Mutations in a Minibinder Against Maturase

The target is Maturase from Brevibacillus, possibly a single domain of it: MERDGQAAKGEQELLRLYILFGLLFRAVMADWERMRQVPLKLSYHWLFEELSRWAERQHHRLRRHLRQRGCVLLSARREQGVYVVQYRLRGYVREAVYFIEVLRAECQELVRLWIMQQHVLRQDPGAMGPERHARQIGREEEGEKAT

The starting design is an 85-residue minibinder: SKAKALRKLNKKFHKLVEEAREDFQDAAEDFLEKIEKKDDDDDDDDDDDEDEKEFEKIFEKFVKAMIKINDKFAKEYKKIKKEFQ

Computed backbone of the complex, before any changes:
């Protein structure tokens, strides 16, 4: 019980997100491959490319954070709607259990969140012209990277 | 039967997940209507940061609900696994 304190809660949350973005990346790549086999009226390659890159970046970032905290994913398996994960946390092997439908629902809402973020950037292309957009991003990224 | 117990568990928690998704969708729709009404008030750009924080709270509430549902699921799953060992 005490091993699930606030510090352990933090690692459990990072692990959950790491699993989510890994599953999201796999799902996007599988759907992208399937979409290539269907004649479509529009091209969605940009969408799948951008979304998969975002999911992969988050997955790699979370992996590094977990390793810094002594947390490494060992194995994952699926068992009749249940996703069971074994991981090592600071030398001890532990188990996490997830309901697949929870993971799927969270992945779906992550995609919706990502779309909303892209939609805001695109809604005003004149106001977000290349020079204005580039200057805004440069200022914010350097400030965040400095900290 | 273990398979039957797991199928029953999945159906129970499927309903909880769907209810939480509907609650989030309702809250997100209310938020979007709120933003659309602000365009008529001639407010300045300072409200954008508060709007982003409000949406983040709505999304965070959904995530917390998902974590609670999963914790309850995991506990019941472990009981079933132990019973059919």
């Amino acid at each position: 019980m005490e091993r699930d304190g606030q510090a352990a809660k933090g690692e459990q949350e990072l692990l959950r997100l790491y699993i989510l973005f890994g599953l999201l990346f796999r799902a996007v790549m599988a759907d992208w491959e399937r979409m290539r086999q269907v004649p479509l009226k529009l091209s969605y390659h940009w969408l799948f490319e951008e979304l998969s890159r975002w999911a992969e970046r988050q997955h790699h970032r979370l992996r590094r954070h977990l390793r810094q905290r002594g947390c490494v994913l060992l194995s994952a398996r699926r068992e009749q709607g249940v996703y069971v994960v074994q991981y090592r946390l600071r030398g001890y092997v532990r188990e996490a259990v997830y309901f697949i439908e929870v993971l799927r629902a969270e992945c779906q809402e992550l995609v919706r969140l990502w779309i909303m973020q892209q939609h805001v950037l695109r809604q005003d292309p004149g106001a977000m012209g290349p020079e204005r957009h580039a200057r805004q991003i440069g200022r914010e990224e350097e400030g965040e990277k400095a900290t | 039967s273990k398979a039957k117990a797991l199928r029953k568990l999945n159906k129970k928690f499927h309903k909880l997940v769907e209810e939480a998704r509907e609650d989030f969708q309702d809250a997100a729709e209310d938020f979007l209507e709120k933003i659309e009404k602000k365009d008529d008030d001639d407010d300045d750009d300072d409200d954008d940061d508060e709007d982003e924080k409000e949406f983040e709270k709505i999304f965070e509430k959904f995530v917390k609900a998902m974590i609670k549902i999963n914790d309850k699921f995991a506990k019941e799953y472990k009981k079933i696994k132990k019973e059919f060992q």

Nothing here has been tested in an assay; the structures and the effects on binding alike are computed by models.

1. The first candidate carries two mutations, F to Y at position 24 and N to S at position 70. In the starting design, binder F24 sits on helix 1 and packs against target E109. Binder N70, on helix 2, uses its side chain to hydrogen-bond the backbone of target V97 and F99, and it also packs on Y98 and V102. The pair is predicted to impair binding severely, so the starting design remains the current lead. Y24 still packs on E109, but S70 keeps only V102. Serine is shorter than asparagine and probably cannot hold the same set of contacts, though the two mutations are not separated here.

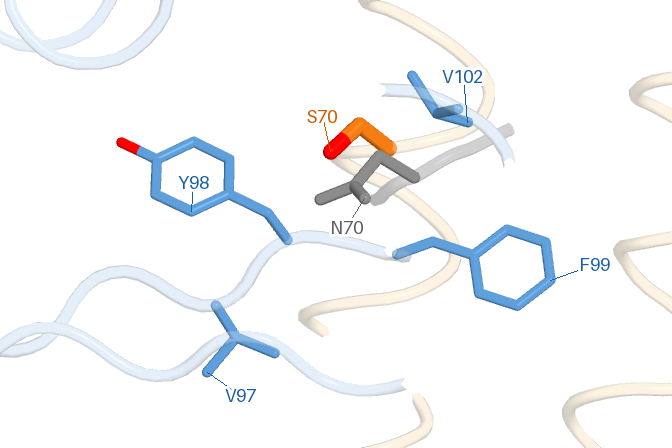
Close-up of N to S at position 70, with the old side chain in gray, the new one in orange and target residues V97, Y98, F99 and V102 in blue. Dashes in these pictures mark polar contacts in a single prediction; the description keeps to bonds found in a majority of the models.

2. The next candidate changes I to A at position 69 and F to I at position 73, both on helix 2. I69 only grazes target V102. F73 is far more engaged, packing on V82, Y98 and F99 of the target. The candidate scores far below the current lead, which stays in place. The model gives no reliable placement for the binder, so the new contacts cannot be read. A plausible reason is the loss of the aromatic ring at position 73, since isoleucine cannot stack on Y98 and F99 as phenylalanine can.

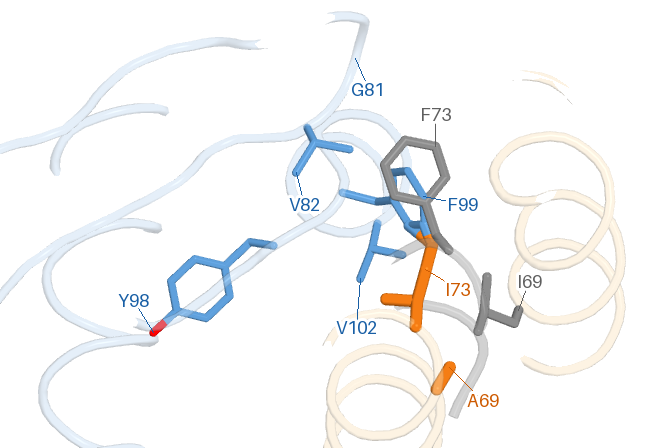
Close-up of F to I at position 73 and I to A at position 69, with target residues G81, V82, Y98, F99 and V102 drawn.

3. Here I becomes S at position 67 and F becomes A at position 73. In the lead, I67 packs on target R16, from helix 2, while F73 makes the contacts with V82, Y98 and F99 already described. Computed binding goes down by a large margin, and neither mutation is kept. S67 hardly meets R16, and A73 retains only F99. Changes spread to helix 1 as well: A3 loses its backbone hydrogen bond to target Q80, and F13 and V17 come away from F99. A few new contacts appear, including binder L9 on F99, A28 on M116 and F59 on L110, without rescuing the score. Alanine is much smaller than phenylalanine and likely leaves space unfilled near F99.

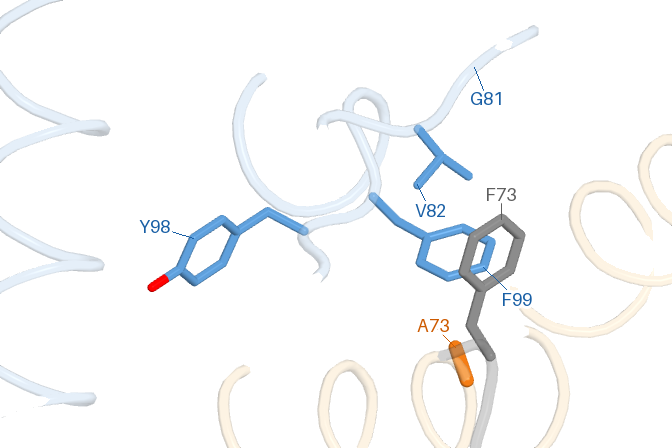
Close-up of F to A at position 73, with target residues G81, V82, Y98 and F99 drawn.

4. This candidate combines Q to E at position 25 with N to F at position 70. Q25, on helix 1, lies at the edge of target E109 and R112, touching both lightly. N70 is the residue whose side chain hydrogen-bonds the backbone of V97 and F99. The combination is predicted to be highly damaging, and the lead does not change. No trustworthy set of new contacts emerges. Phenylalanine has no polar group in its side chain, so it cannot replace the hydrogen bonds of N70, which may explain much of the loss. The new negative charge near E109 could also contribute, and this pair cannot tell the two apart.

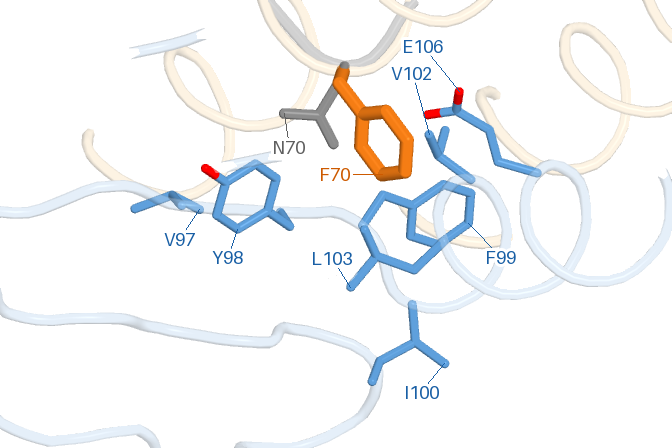
Close-up of N to F at position 70, the variant laid onto the earlier design's pose, with target residues V97, Y98, F99, I100, V102, L103 and E106 drawn.

5. Two aromatic residues on helix 2 are replaced together: F to L at position 73 and Y to I at position 77. F73 covers V82, Y98 and F99 of the target, and Y77 packs on V82 and V97. By the score, the candidate is greatly inferior to the current lead, which is retained. The predicted complex is too uncertain to assign contacts to either new residue. Both replacements are greasy but not aromatic, which suggests that hydrophobicity alone is not enough on this part of the target.

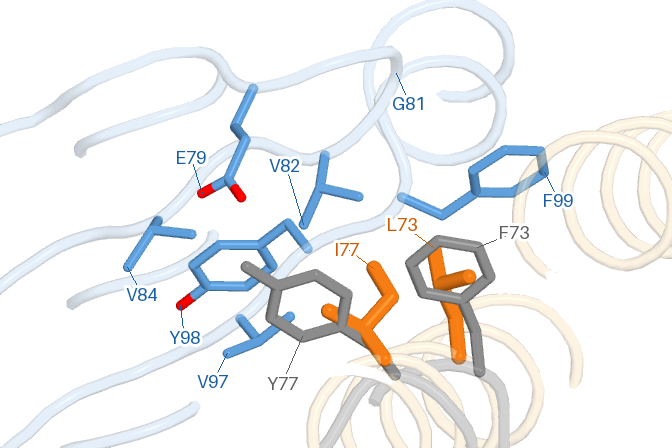
Close-up of F to L at position 73 and Y to I at position 77, the variant laid onto the earlier design's pose, with target residues E79, G81, V82, V84, V97, Y98 and F99 drawn.

6. The mutations are N to Y at position 10 and N to S at position 70. N10, on helix 1, hydrogen-bonds the backbone of target Q80 through its side chain and packs on F99. N70 plays a similar part on helix 2, reaching the backbone of V97 and F99. Binding is predicted to be strongly impaired, and both asparagines stay in the lead. Neither new residue has a dependable position in the model. Tyrosine is much bulkier than asparagine and serine is shorter, so both polar contacts are probably disturbed at once.

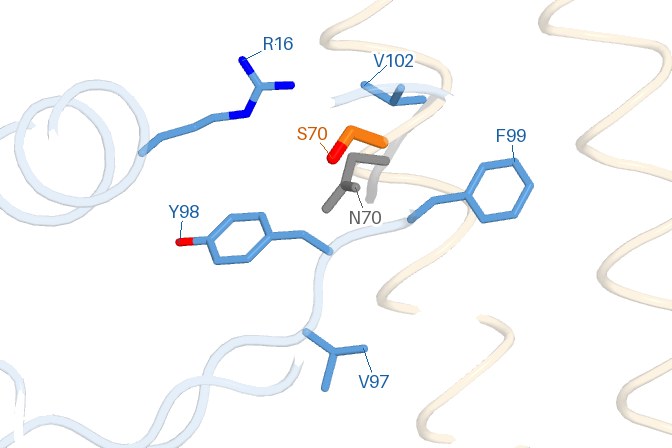
Close-up of N to S at position 70, with target residues R16, V97, Y98, F99 and V102 drawn.

7. Two alanines become leucines, at positions 3 and 74. A3, near the start of helix 1, makes a hydrogen bond to target Q80 with its own backbone. A74, on helix 2, packs on V97. The candidate scores level with the current lead: the pair is tolerated but not advantageous, and it is not carried forward. L3 now packs on Q80, and L74 still packs on V97. In exchange, N10 loses its hydrogen bond to the backbone of Q80, and N70 loses the one to V97 along with its packing on Y98. The added hydrophobic bulk may offset these polar losses.

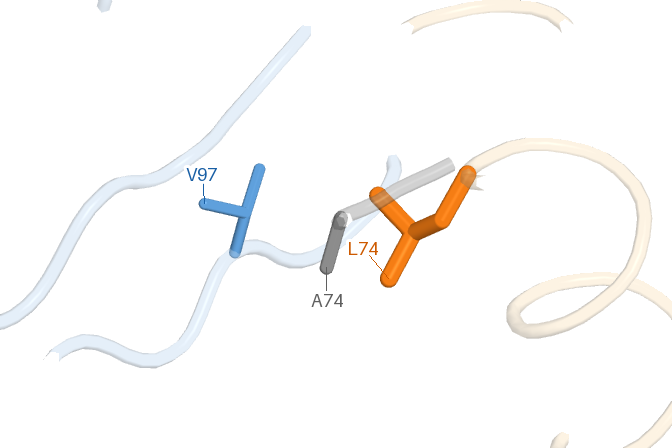
Close-up of A to L at position 74, with target residue V97 drawn.

8. This candidate has F to L at position 13 and V to L at position 63. F13 faces the target from helix 1 and packs on F99. V63, on helix 2, lies close to R16 and E106 but makes little contact with either. The result scores far beneath the lead, which is left as it was. The model does not commit to a binding arrangement. Losing an aromatic ring against F99 is a reasonable suspect, although the slightly larger side chain at position 63 cannot be ruled out.

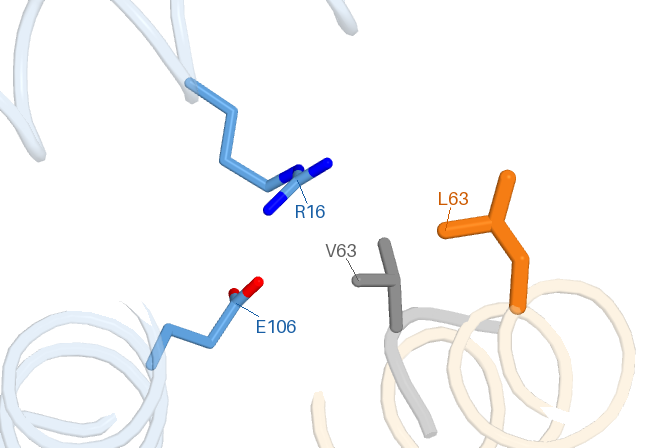
Close-up of V to L at position 63, the variant laid onto the earlier design's pose, with target residues R16 and E106 drawn.

9. V becomes Y at position 17, and N becomes F at position 70. V17 is a small hydrophobic residue on helix 1 that packs on target F99. N70 supplies the hydrogen bonds to the backbone of V97 and F99 from helix 2. The two together are predicted to be severely damaging, so neither enters the lead. No new contact can be named with confidence. Both replacements are large rings brought in close to F99, and crowding there is a likely difficulty.

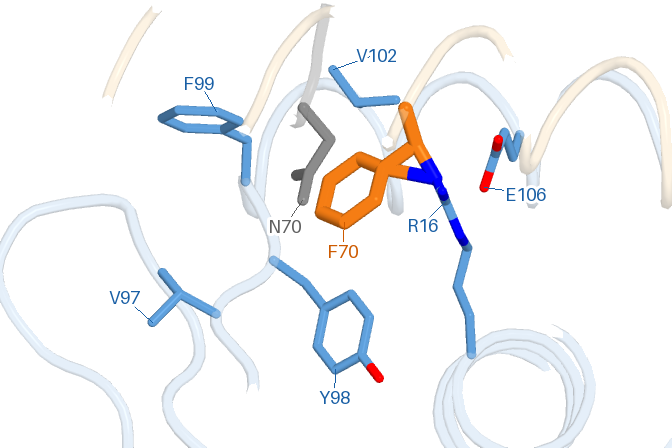
Close-up of N to F at position 70, with target residues R16, V97, Y98, F99, V102 and E106 drawn.

10. Neighboring residues on helix 1 change: F to H at position 24 and Q to D at position 25. F24 packs on target E109, and Q25 brushes E109 and R112. Computed binding falls steeply, and the lead keeps its phenylalanine and glutamine. The contacts of H24 and D25 are not resolved. An aspartate close to E109 places two negative charges near each other, which probably hurts, but the loss of F24 may matter just as much.

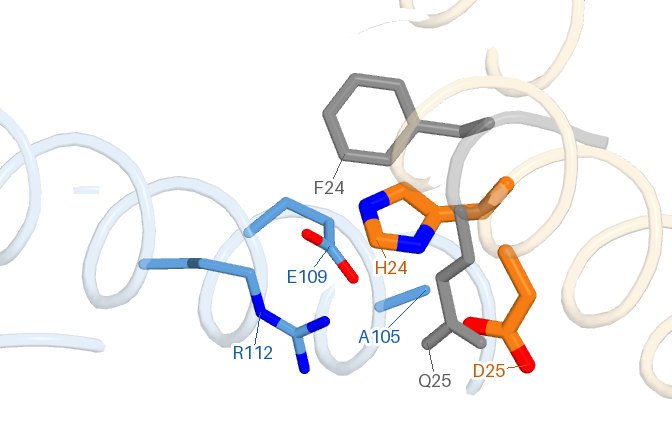
Close-up of F to H at position 24 and Q to D at position 25, the variant laid onto the earlier design's pose, with target residues A105, E109 and R112 drawn.

11. On helix 2, I changes to G at position 67 and F to I at position 73. I67 packs on target R16, and F73 on V82, Y98 and F99. The candidate is predicted to bind much less well than the lead, which is unchanged. The binder now takes a different pose: G67 makes only slight contact with target E13, and I73 packs on F99 and V102. Glycine has no side chain to pack with, and isoleucine has no ring, so the original anchoring on this helix is likely weakened at two points.

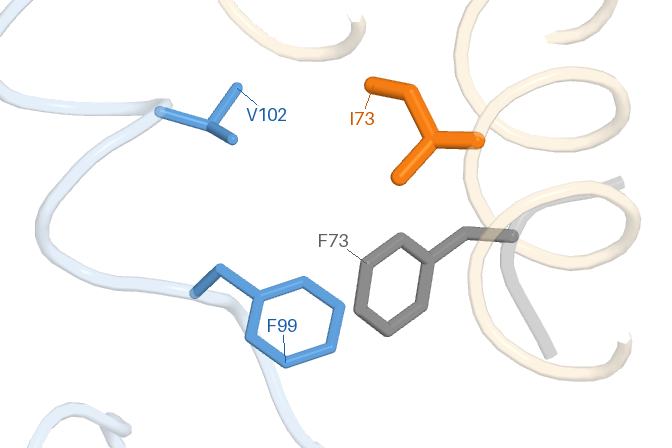
Close-up of F to I at position 73, the old binder laid onto the new pose, with target residues F99 and V102 drawn.

12. The pair is N to K at position 10 and F to R at position 62. N10 hydrogen-bonds the backbone of Q80 and packs on F99. F62, on helix 2, packs on target A105, E106 and E109. The candidate is inferior by the score, clearly though not drastically, and the lead stands. K10 keeps both of its predecessor's contacts. R62 gains a salt bridge with E109 but no longer packs on A105 or E106. Elsewhere, A3 and L6 lose their contacts with Q80, and F55 leaves L113. The new charge pair apparently does not repay the lost hydrophobic packing.

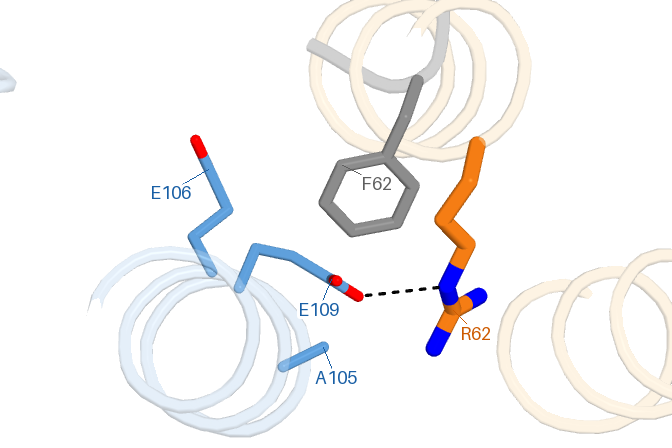
Close-up of F to R at position 62, with target residues A105, E106 and E109 drawn.

13. L becomes M at position 32, on helix 1, and F becomes H at position 59, on helix 2. L32 scarcely reaches target M116, while F59 packs on E109 and L113. This candidate is predicted to improve binding, and both mutations are carried forward in a new current lead. M32 now packs on M116, H59 keeps both contacts of the old phenylalanine, and F55 adds packing on R112. Histidine is more polar than phenylalanine, which may suit a site beside the charged E109. The separate contributions remain unknown.

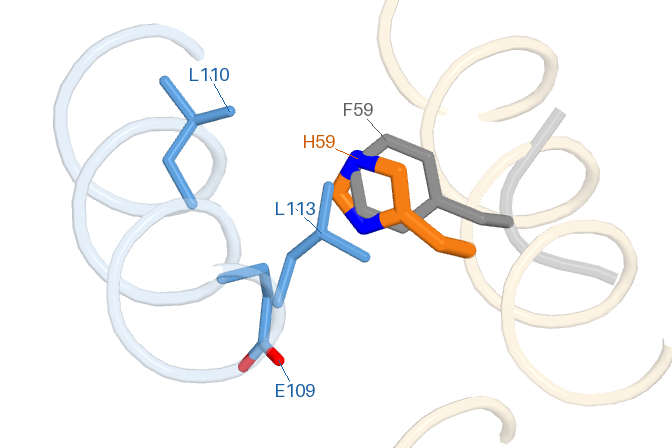
Close-up of F to H at position 59, with target residues E109, L110 and L113 drawn.

14. Starting from that lead, R changes to Q at position 21 and K to Y at position 78. R21, on helix 1, packs on target A105 in this lead. K78, on helix 2, makes only passing contact with V97. The score rises above the lead's, so this candidate becomes the current lead with both mutations kept. Q21 packs on A105 and E109 and hydrogen-bonds E109, and Y78 packs on V97. Q25 also gains a hydrogen bond to E109, a close approach of like charges between binder E18 and target E101 disappears, and Y77 gives up its packing on V84. The extra polar and aromatic contacts fit the predicted gain, but no test divides it between the two mutations.

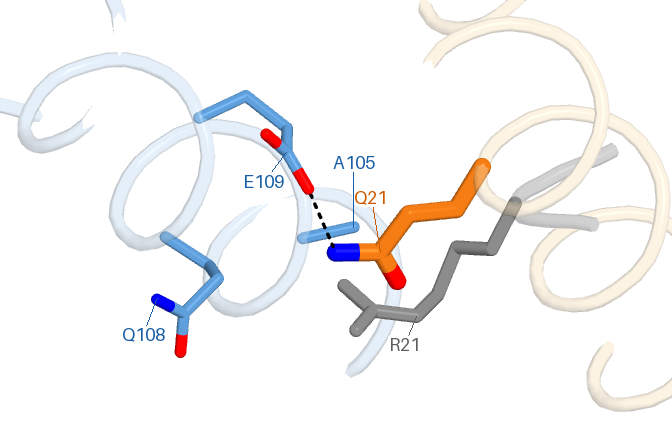
Close-up of R to Q at position 21, with target residues A105, Q108 and E109 drawn.

15. The mutations are E to D at position 29 and I to V at position 67. E29, on helix 1, has no lasting contact with the target, whereas I67 packs on R16 from helix 2. Both are predicted to be tolerated: the score barely distinguishes the candidate from the lead, which is not replaced. D29 comes just within reach of R112, and V67 still packs on R16. Valine is only slightly smaller than isoleucine and equally hydrophobic, in keeping with the small effect.

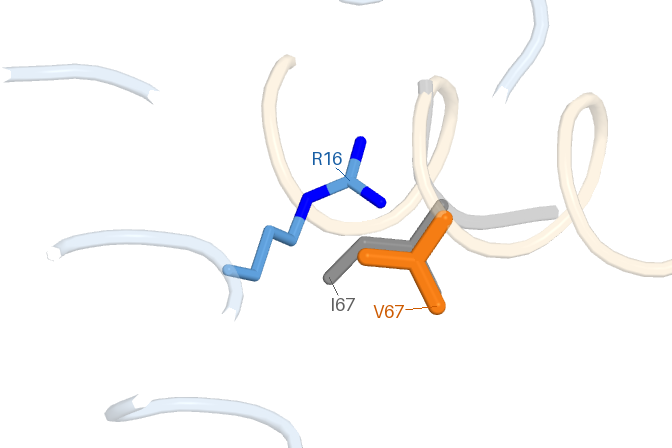
Close-up of I to V at position 67, with target residue R16 drawn.

16. K changes to A at position 37 and E to K at position 83. Neither K37 on helix 1 nor E83 on helix 2 has a steady contact with the target. Computed binding is essentially unchanged, and the lead continues without these mutations. The new residues make no steady contact either, so even a reversal of charge at position 83 has little nearby to act on.

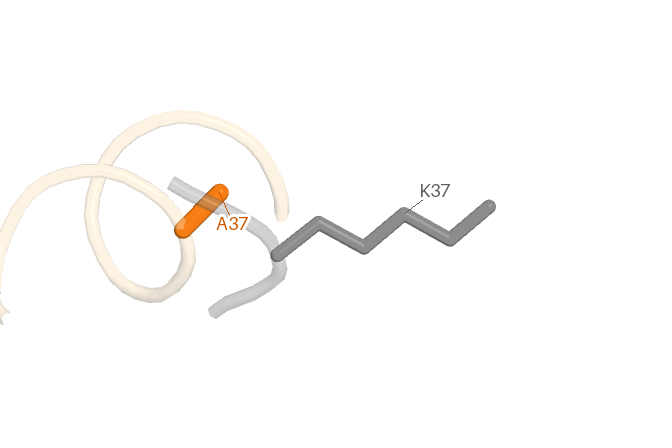
Close-up of K to A at position 37, where no target residue is close enough to be drawn.

17. D becomes K at position 48, and Y becomes W at position 77. D48 has no steady target contact. Y77, on helix 2, hydrogen-bonds target E79 and packs on V82 and V97. The pair is neither superior nor inferior by the score, so the lead is kept. K48 makes a faint contact with Q123. W77 packs on V82, V84 and V97 but loses the hydrogen bond to E79. K2 also loses its salt bridge with E79, and F73 its packing on Y98. Tryptophan's larger ring surface may compensate for the missing polar contacts.

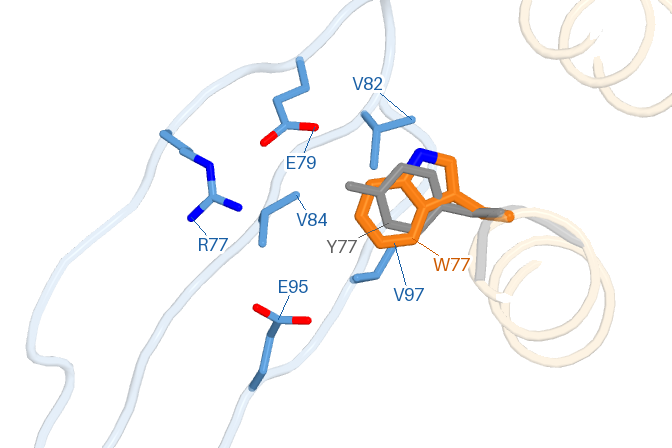
Close-up of Y to W at position 77, with target residues R77, E79, V82, V84, E95 and V97 drawn.

The best design overall is the lead set by candidate 14, which differs from the start by L to M at 32, F to H at 59, R to Q at 21 and K to Y at 78: SKAKALRKLNKKFHKLVEEAQEDFQDAAEDFMEKIEKKDDDDDDDDDDDEDEKEFEKIHEKFVKAMIKINDKFAKEYYKIKKEFQ

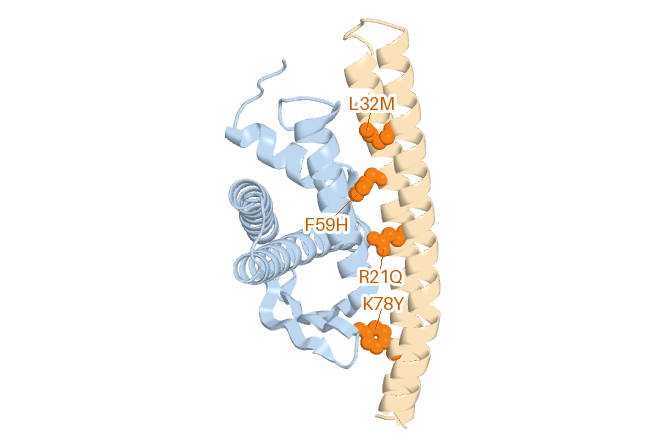
The whole final complex, with the target in pale blue, the binder in pale orange and the side chains that differ from the start as orange spheres.

What does this target want from a binder? Around target V82 and V97 to F99, the predictions favor an aromatic residue at binder position 73 and asparagine at position 70. Every candidate that replaces F73 with alanine, leucine or isoleucine, or N70 with serine or phenylalanine, scores far worse. Each had a second mutation, so the case is strong but not isolated. F13 and V17, which also meet F99, appear only once each in damaging pairs. Position 77 accepts tyrosine or tryptophan; isoleucine was seen only alongside a change at 73. Tyrosine at 78 belongs to a favorable pair, and alanine or leucine at 74 seems acceptable.

Along the target helix bearing A105, E109, L113 and M116, the predictions favor a mixed surface. Glutamine at 21 and histidine at 59 suit the neighborhood of E109, while methionine at 32 packs on M116. Phenylalanine remains the better-supported choice at 62, where arginine gains a salt bridge yet sits in an inferior pair. Acidic residues at 25 are best avoided so close to E109, although both were tried only in damaging pairs.

Near Q80, asparagine at 10 is the safe choice; lysine keeps its contacts, but in a pair that scores lower. Near R16, isoleucine or valine serves at 67, while serine and glycine remain unresolved because F73 changed with them. Positions 29, 37, 48 and 83 lie away from the main contacts, and the changes tried there are expected to matter little.